# Side-chain swaps in a minibinder against a pyridoxamine 5'-phosphate oxidase family protein

The target is a pyridoxamine 5'-phosphate oxidase family protein.

Target sequence: MKETEAEVAELQALMDAVYPRSTEHLRSIITGQQQLSAAALVRILTGMRVLTVATVTATGEPRISAVDGHLLHARWVFTTAGSAAKARHLRARPAASVAYVDGERIGVFTHGTVEFLTPRHPDFAETEEYLVGHYGSSPSSWGPDIVYCRLEPTWMVGYGDERKLLPTAAR

Starting binder sequence: SEDEEAVNQTFAEIALLSEAESSVVIDQLFAKIDPNSDLAKEALEDFIAYLKNKGFTDLEEKLKSQ

Backbone model:
């Protein structure tokens, strides 16, 4: 899915508000990775990415699990079984974080809150159409109770080397 | 565990149920598991939080009184 210019600008503004300038310079020197722009991220993160999802228990304990993440309209979307522990955690406490990390090549970290996209949600049909296009079938058909989750970001950063991450036609 | 799976399944069910229907299945769950277990205590807190989010106020208050 292609983000609009307005969506990219909104994501860039969010990212600018969270990057500390002095730590960005030091991290660039130490790691060789640079802060990725919102425009770079929406291009790099086209297609499915396996995310680690962090959720919180009743006693404040972190839990992690893996999901298929899709960056759509500058927001992470994933599905899970409604009977999964992560679905229970998110229904009770919608605060969540996700990470996409590929070794030293890229790290993308997002904090926010999860919204469940029910069939009545105005964005459900477009989201399901995208997922059908990717998987060849609707995730709703994979089990008796598949839920669609969208992470609304309040915090996002990405680090990597844009030139290596946006391959030429030869890749 | 079987008890954790039962808790998670009950959560999946109540996502689609009315307040009255949710009360029934939650009562059935707590009749099956050890009410003094750490799992039961955590499940109760999770149900209370979720019922509040859904606006199932009468059931939320019922569970808080237990």
């Amino acid at each position: 899915m292609k983000e609009t210019e307005a969506e990219v600008a909104e994501l860039q503004a969010l990212m600018d508000a969270v990057y500390p300038r002095s730590t960005e310079h030091l991290r660039s020197i130490i790691t060789g990775q640079q802060q990725l722009s919102a425009a770079a991220l929406v291009r790099i993160l086209t297609g499915m990415r396996v995310l680690t999802v962090a959720t919180v228990t009743a006693t404040g304990e972190p839990r992690i699990s893996a999901v298929d993440g899709h960056l759509l309209h500058a927001r992470w979307v994933f599905t899970t079984a409604g009977s999964a522990a992560k679905a229970r955690h998110l229904r009770a406490r919608p605060a969540a974080s996700v990470a996409y990390v590929d070794g030293e090549r890229i790290g993308v970290f997002t904090h926010g809150t999860v919204e469940f996209l029910t069939p009545r949600h105005p964005d459900f049909a477009e989201t399901e159409e995208y997922l059908v296009g990717h998987y060849g079938s609707s995730p709703s058909s994979w089990g008796p109770d598949i839920v669609y989750c969208r992470l609304e970001p309040t915090w996002m950063v990405g680090y990597g080397d844009e030139r290596k991450l946006l391959p030429t036609a030869a890749r | 565990s079987e008890d954790e799976e039962a808790v998670n399944q009950t959560f999946a069910e109540i996502a689609l149920l009315s307040e009255a229907e949710s009360s029934v299945v939650i009562d059935q769950l707590f009749a099956k598991i050890d009410p003094n277990s750490d799992l039961a205590k955590e499940a109760l807190e999770d149900f209370i939080a979720y019922l509040k989010n859904k606006g199932f106020t009468d059931l939320e208050e019922k569970l808080k009184s237990q």

All structures and binding outcomes here are computed with a model; none is measured.

## Leu16 to Tyr

Leu16, on the binder's first helix, has no consistent contact with the target. Swapping it for Tyr leaves the binder's predicted hold much tighter than in the starting design.

The tyrosine lies against Asp145, in a target loop, and hydrogen-bonds to it. A rigid ring tipped with a hydroxyl probably supplies both the reach and the donor that this carboxylate can use. This mutant becomes the baseline.

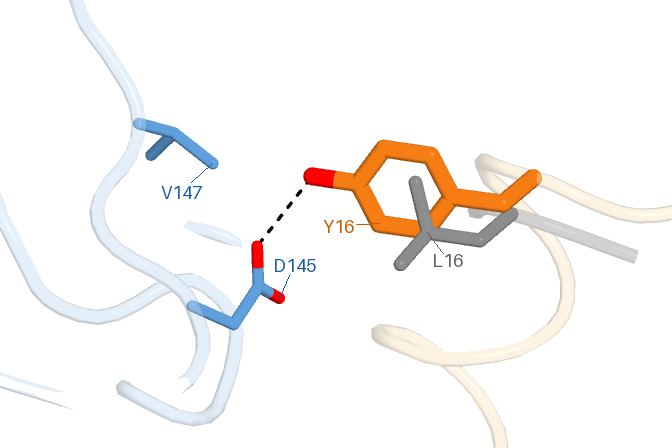
Leu16 to Tyr near the target's Asp145 and Val147, with the old side chain gray, the new one orange and target residues blue. Each close-up shows one of several predicted models, with close polar atoms joined by dashes; some don't hold up in repeat predictions, and the text doesn't count them.

## Glu42 to Tyr

Glu42, on the binder's third helix, only grazes the target's Thr57, Ala58 and Arg88. With Tyr here, predicted engagement fades relative to the baseline.

The ring finds the target's Thr59, but that seems poor compensation for removing a negative charge near Arg88. Glu42 stays.

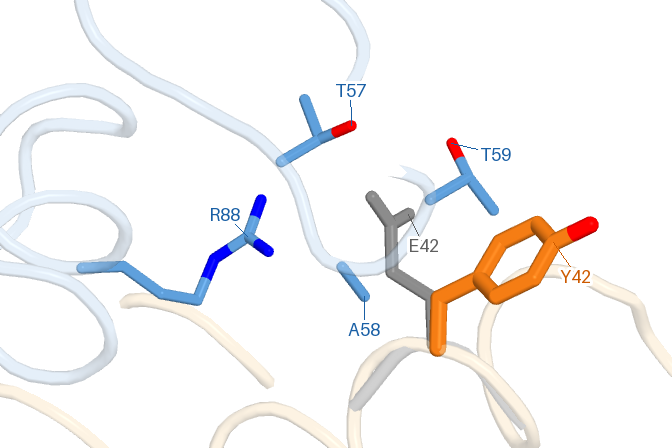
Glu42 to Tyr, with the target's Thr57, Ala58, Thr59 and Arg88.

## Ala15 to Thr

Ala15, on the first helix, just brushes the target's Arg91. By the model's reckoning, the Thr mutant is a stronger binder than the baseline.

Threonine rests against Arg91, its extra bulk plausibly closing a gap that alanine leaves. Elsewhere, binder Asn8 gains contact with target Ser83 while binder Ala12 loses target Gly82, so a small resettling may contribute. Thr15 joins Tyr16 in the baseline.

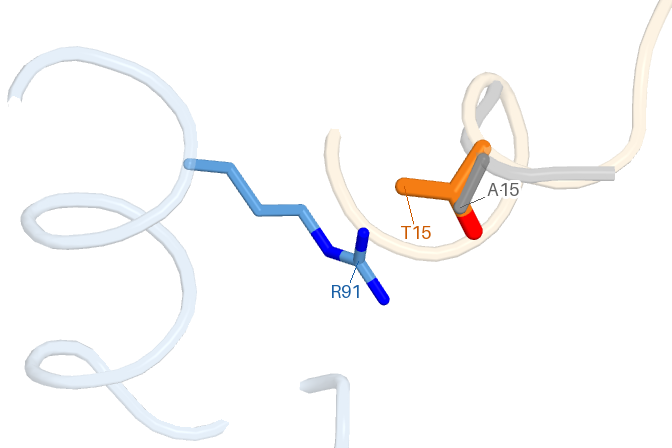
Ala15 to Thr beside the target's Arg91.

## Phe11 to Met

Phe11, a turn earlier on the same helix, leans on Arg88 and Arg91, both in a target helix. Predicted binding improves with Met in its place.

Methionine touches the same arginines, so the contacts alone don't explain the gain. A flexible nonpolar chain may fit their aliphatic stems better than a rigid ring does. The baseline now carries Met11, Thr15 and Tyr16.

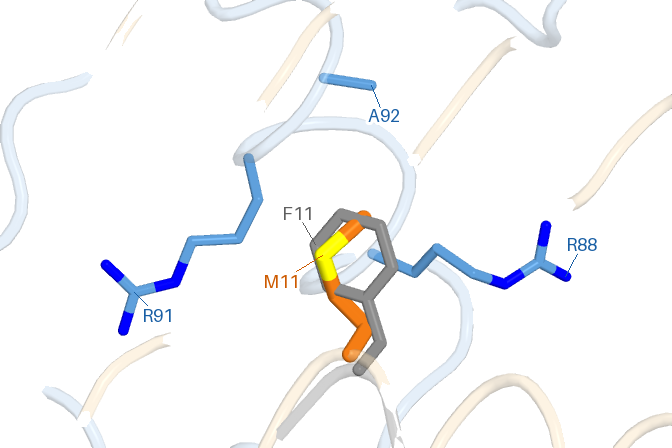
Phe11 to Met, with the target's Arg88, Arg91 and Ala92.

## Asp46 to Ser

Asp46, on the third helix, sits against the target's Arg88 and Ala92 and forms salt bridges with Arg88 and Arg93. Against the baseline, the computed effect of Ser here is strongly negative for binding.

The model can no longer place the binder with confidence. Serine is short and neutral, so the likely cause is the loss of a carboxylate that ties these arginines to the binder. Asp46 is kept.

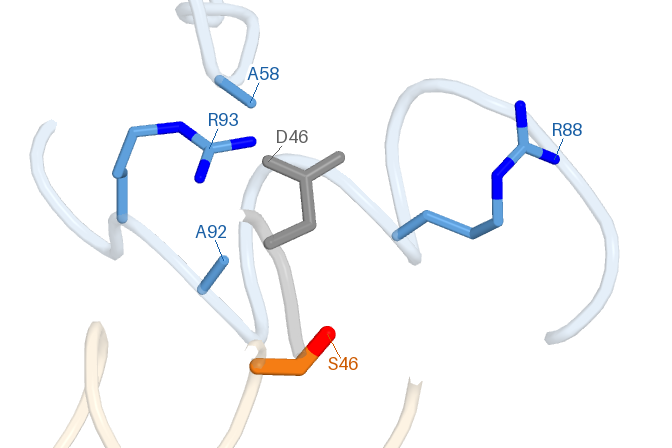
Asp46 to Ser among the target's Ala58, Arg88, Ala92 and Arg93.

## Tyr16 to Val

The binder's Tyr16 lies against the target's Asp145 and hydrogen-bonds to it. Swapping it for Val leaves the predicted hold far looser than the baseline's.

Valine, like the original leucine, makes no lasting target contact, presumably lacking both reach and a donor. The interface also shifts: binder Val7, Thr15 and Glu45 lose contacts, while binder Asn8 finds the backbone of target Ser83 and binder Ala43 meets target Arg88. Tyr16 stays.

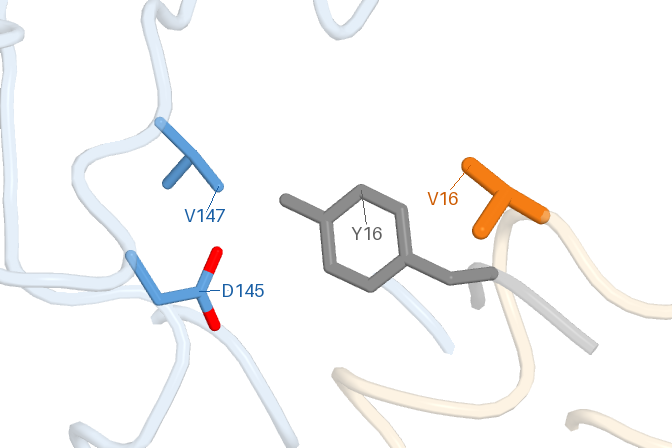
Tyr16 to Val near the target's Asp145 and Val147.

## Asn8 to Tyr

Asn8, on the first helix, touches the target's Ser83 and hydrogen-bonds to its Arg88. With Tyr here, the binder's modelled engagement falls away sharply.

No reliable binding arrangement emerges. The ring is probably too bulky for a spot where a compact amide fits and bonds to the arginine. The baseline keeps Asn8.

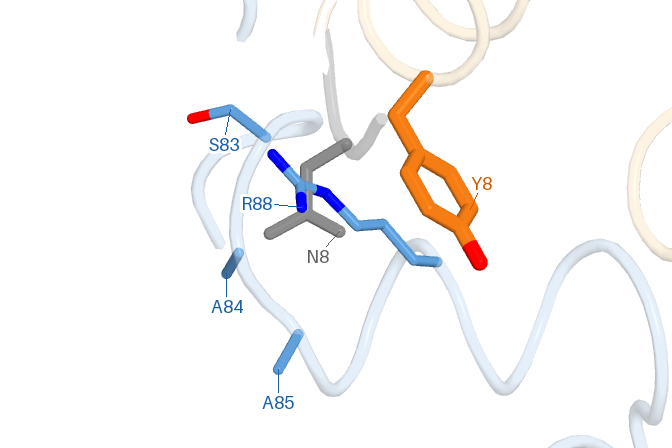
Asn8 to Tyr, with the target's Ser83, Ala84, Ala85 and Arg88.

## Ala12 to Pro

In the current baseline, the binder's Ala12 rests against Gly82 in a target loop. By the model's reckoning, the Pro mutant is a far weaker binder.

Its position on the target is uncertain. Proline lacks the backbone NH needed for helical hydrogen bonding, so it likely distorts the helix that presents Asn8, Met11 and Tyr16. Ala12 remains.

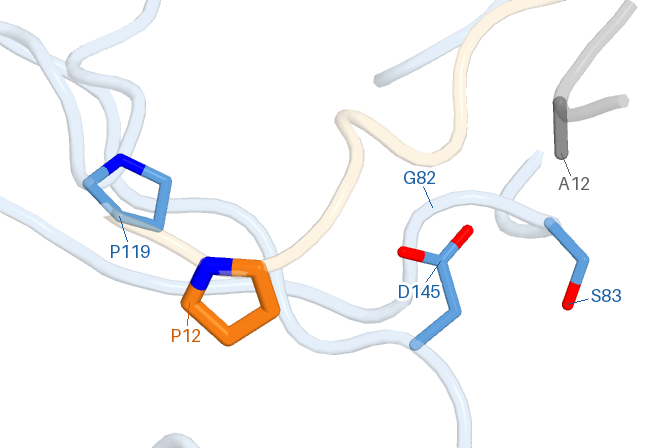
Ala12 to Pro, laid onto the baseline's pose, with the target's Gly82, Ser83, Pro119 and Asp145.

## Glu4 to Val

Glu4, near the start of the first helix, forms a salt bridge with the target's Arg88. Predicted binding worsens greatly with Val.

Valine hardly reaches Arg88. Binder Val7 and Thr15 lose their contacts, and Tyr16 gives up its hydrogen bond to target Asp145, despite new contacts elsewhere, including one with target Thr118. Changes so far along the helix suggest that the salt bridge helps set its position. Glu4 is retained.

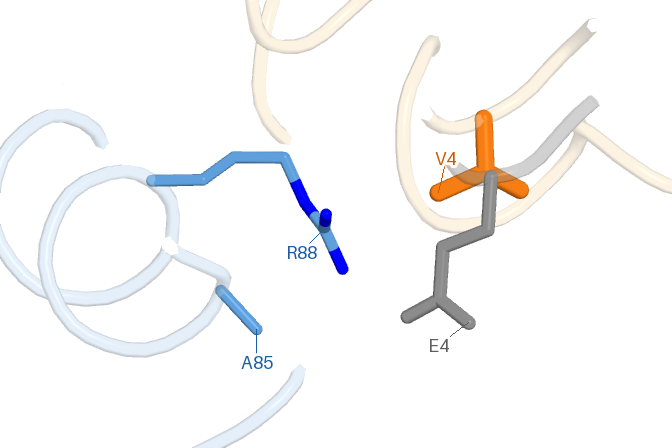
Glu4 to Val beside the target's Ala85 and Arg88.

## Met11 to Gln

The binder's Met11 nestles against the target's Arg88 and Arg91. Computed against the baseline, the swap to Gln is strongly negative for binding.

Glutamine keeps those contacts and adds hydrogen bonds to Arg91 and the backbone of Arg88, though binder Asn8 loses target Ser83. Extra hydrogen bonds need not help: here they may fail to repay the cost of stripping water from an amide. Met11 stays.

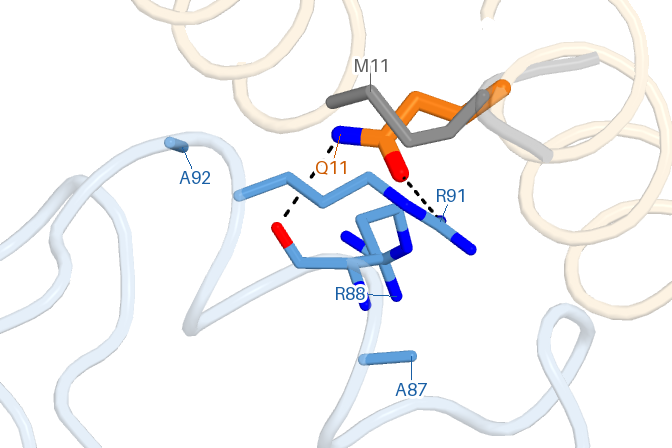
Met11 to Gln, with the target's Ala87, Arg88, Arg91 and Ala92.

## Met11 to Tyr

Here the same methionine, lying against the target's Arg88 and Arg91, becomes Tyr. The swap leaves the predicted hold much looser than the baseline's.

The model settles on no trustworthy pose. Phenylalanine was accommodated here, so the ring alone is unlikely to be responsible; the added hydroxyl may be crowded or buried without a partner. The baseline is unchanged.

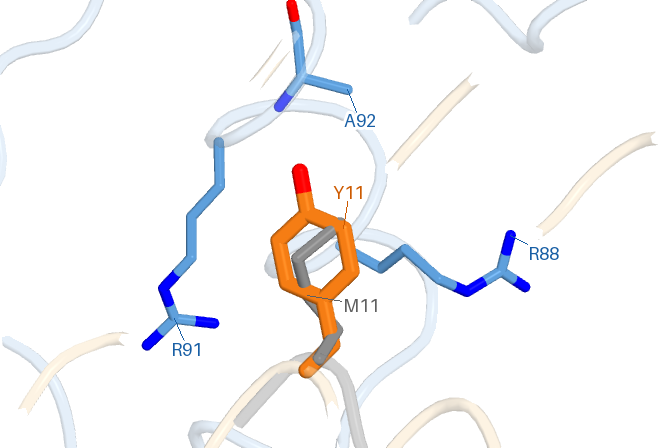
Met11 to Tyr near the target's Arg88, Arg91 and Ala92.

## Val7 to Ile

Val7, on the first helix, makes nonpolar contact with the target's Arg88. With Ile, predicted engagement remains about steady.

Isoleucine touches the same arginine, and its extra carbon apparently finds nothing further to grip. Val7 is carried on.

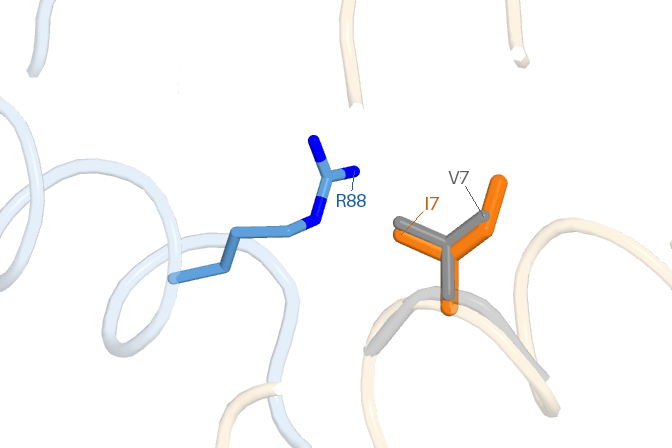
Val7 to Ile beside the target's Arg88.

## Tyr50 to Ser

Tyr50, on the third helix, lies against the target's Arg91. By the model's reckoning, the Ser mutant binds more weakly than the baseline.

Serine only skims Arg91 and Ala92. Binder Thr15 gains a hydrogen bond to Arg91, but that apparently cannot replace the broad surface a ring offers an arginine. Tyr50 stays.

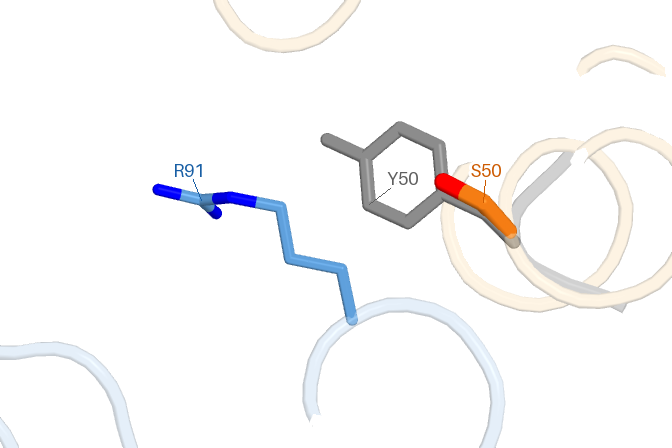
Tyr50 to Ser next to the target's Arg91.

## Glu45 to Gln

Glu45, also on the third helix, touches Ala58 in a target loop. With Gln, predicted binding holds at about the baseline's level.

Glutamine has nearly the same shape and keeps the contact, suggesting that this particular charge matters little. The baseline retains Glu45.

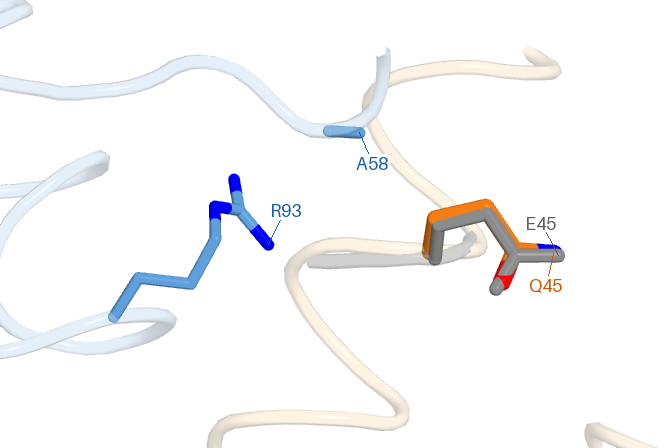
Glu45 to Gln, with the target's Ala58 and Arg93.

## Tyr16 to Lys

The binder's Tyr16, with its packing and hydrogen bond to the target's Asp145, now becomes Lys. The computed outcome against the baseline is strongly negative for binding.

Lysine does form a salt bridge with Asp145. A flexible, probably water-exposed ion pair seems to be worth much less than a ring that both packs and donates a hydrogen bond. Tyr16 is kept.

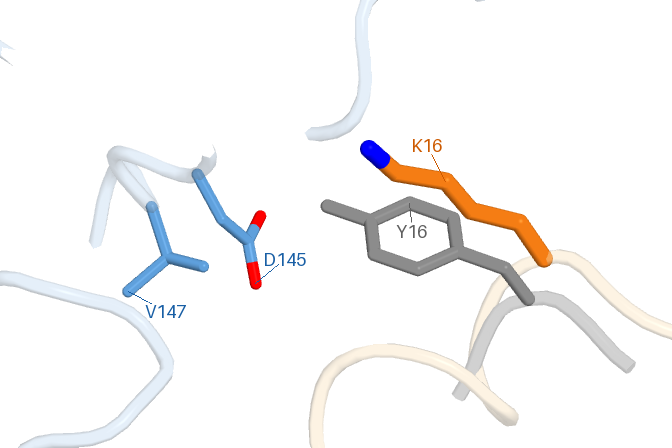
Tyr16 to Lys near the target's Asp145 and Val147.

## Tyr16 to Arg

The same tyrosine, resting on and bonded to the target's Asp145, is swapped for Arg. This leaves the predicted hold far looser than the baseline's.

Arginine lies against the target's Pro119 instead of pairing with Asp145. The interface rearranges much as with valine: binder Val7 and Thr15 lose contacts, and here binder Glu42 also loses a salt bridge the baseline makes with target Arg88. Length and positive charge appear to be no substitute for tyrosine, which stays.

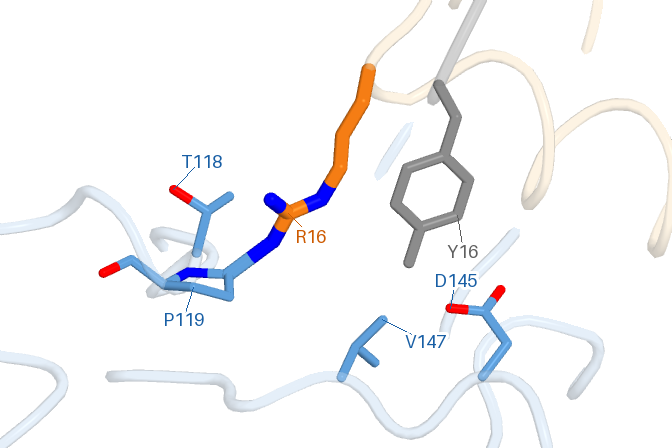
Tyr16 to Arg, with the target's Thr118, Pro119, Asp145 and Val147.

## Met11 to Asp

The binder's Met11, in contact with the target's Arg88 and Arg91, becomes Asp. The mutant's predicted engagement drops steeply from the baseline.

The model finds no convincing placement. A carboxylate might seem suited to arginines, but this position probably faces their nonpolar stems, which would also fit the results with Gln and Tyr. Met11 remains.

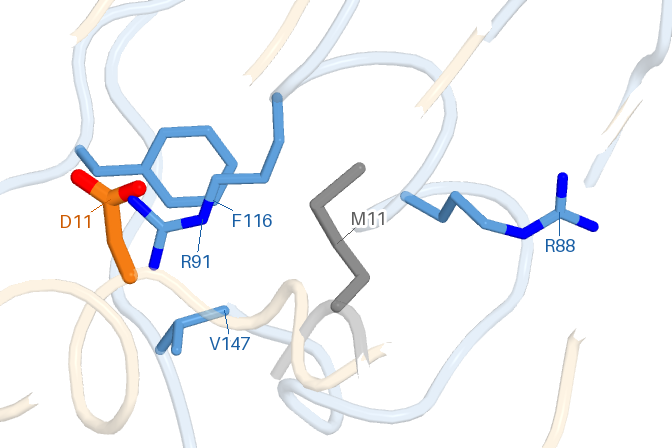
Met11 to Asp, laid onto the baseline's pose, with the target's Arg88, Arg91, Phe116 and Val147.

## The overall best design

The best design combines Leu16 to Tyr, Ala15 to Thr and Phe11 to Met. It is predicted to bind far better than the start, and its interface is modelled with confidence.

Final binder sequence: SEDEEAVNQTMAEITYLSEAESSVVIDQLFAKIDPNSDLAKEALEDFIAYLKNKGFTDLEEKLKSQ

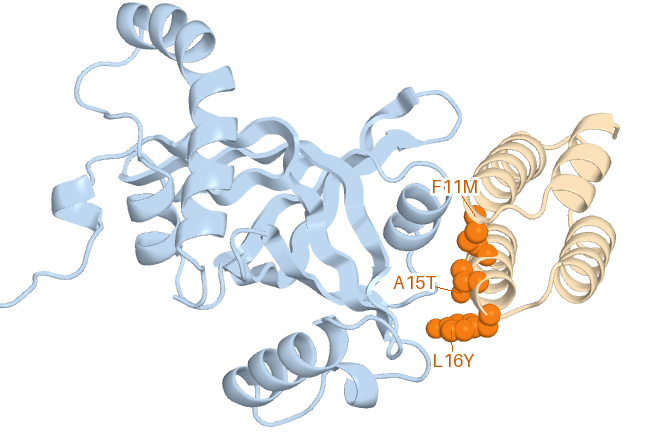
The whole final complex, with the target pale blue, the binder pale orange and the side chains that differ from the start as orange spheres.

## What this target wants from a binder

The predictions favor a binder that surrounds the target's Arg88 with acidic and polar groups. Binder Glu4, Glu42 and Asp46 form salt bridges with it, Asp46 also pairs with target Arg93, and the compact Asn8 adds a hydrogen bond.

They also favor close packing along the target's Arg88 and Arg91: flexible, nonpolar Met at binder position 11, Thr at 15, a ring at 50, and Val or Ile at 7. Target Asp145 is best served by Tyr at 16, and Glu or Gln suits 45. Binder Ala49 on target Ala92, and Asn53 bonding to the backbone of target Arg91 and Ala92, complete the interface but are untested.

The predictions argue against removing the acids at binder positions 4, 42 and 46, adding bulk at 8, putting polar groups at 11 or proline at 12, shrinking 50, and trading Tyr16 for an aliphatic or basic side chain.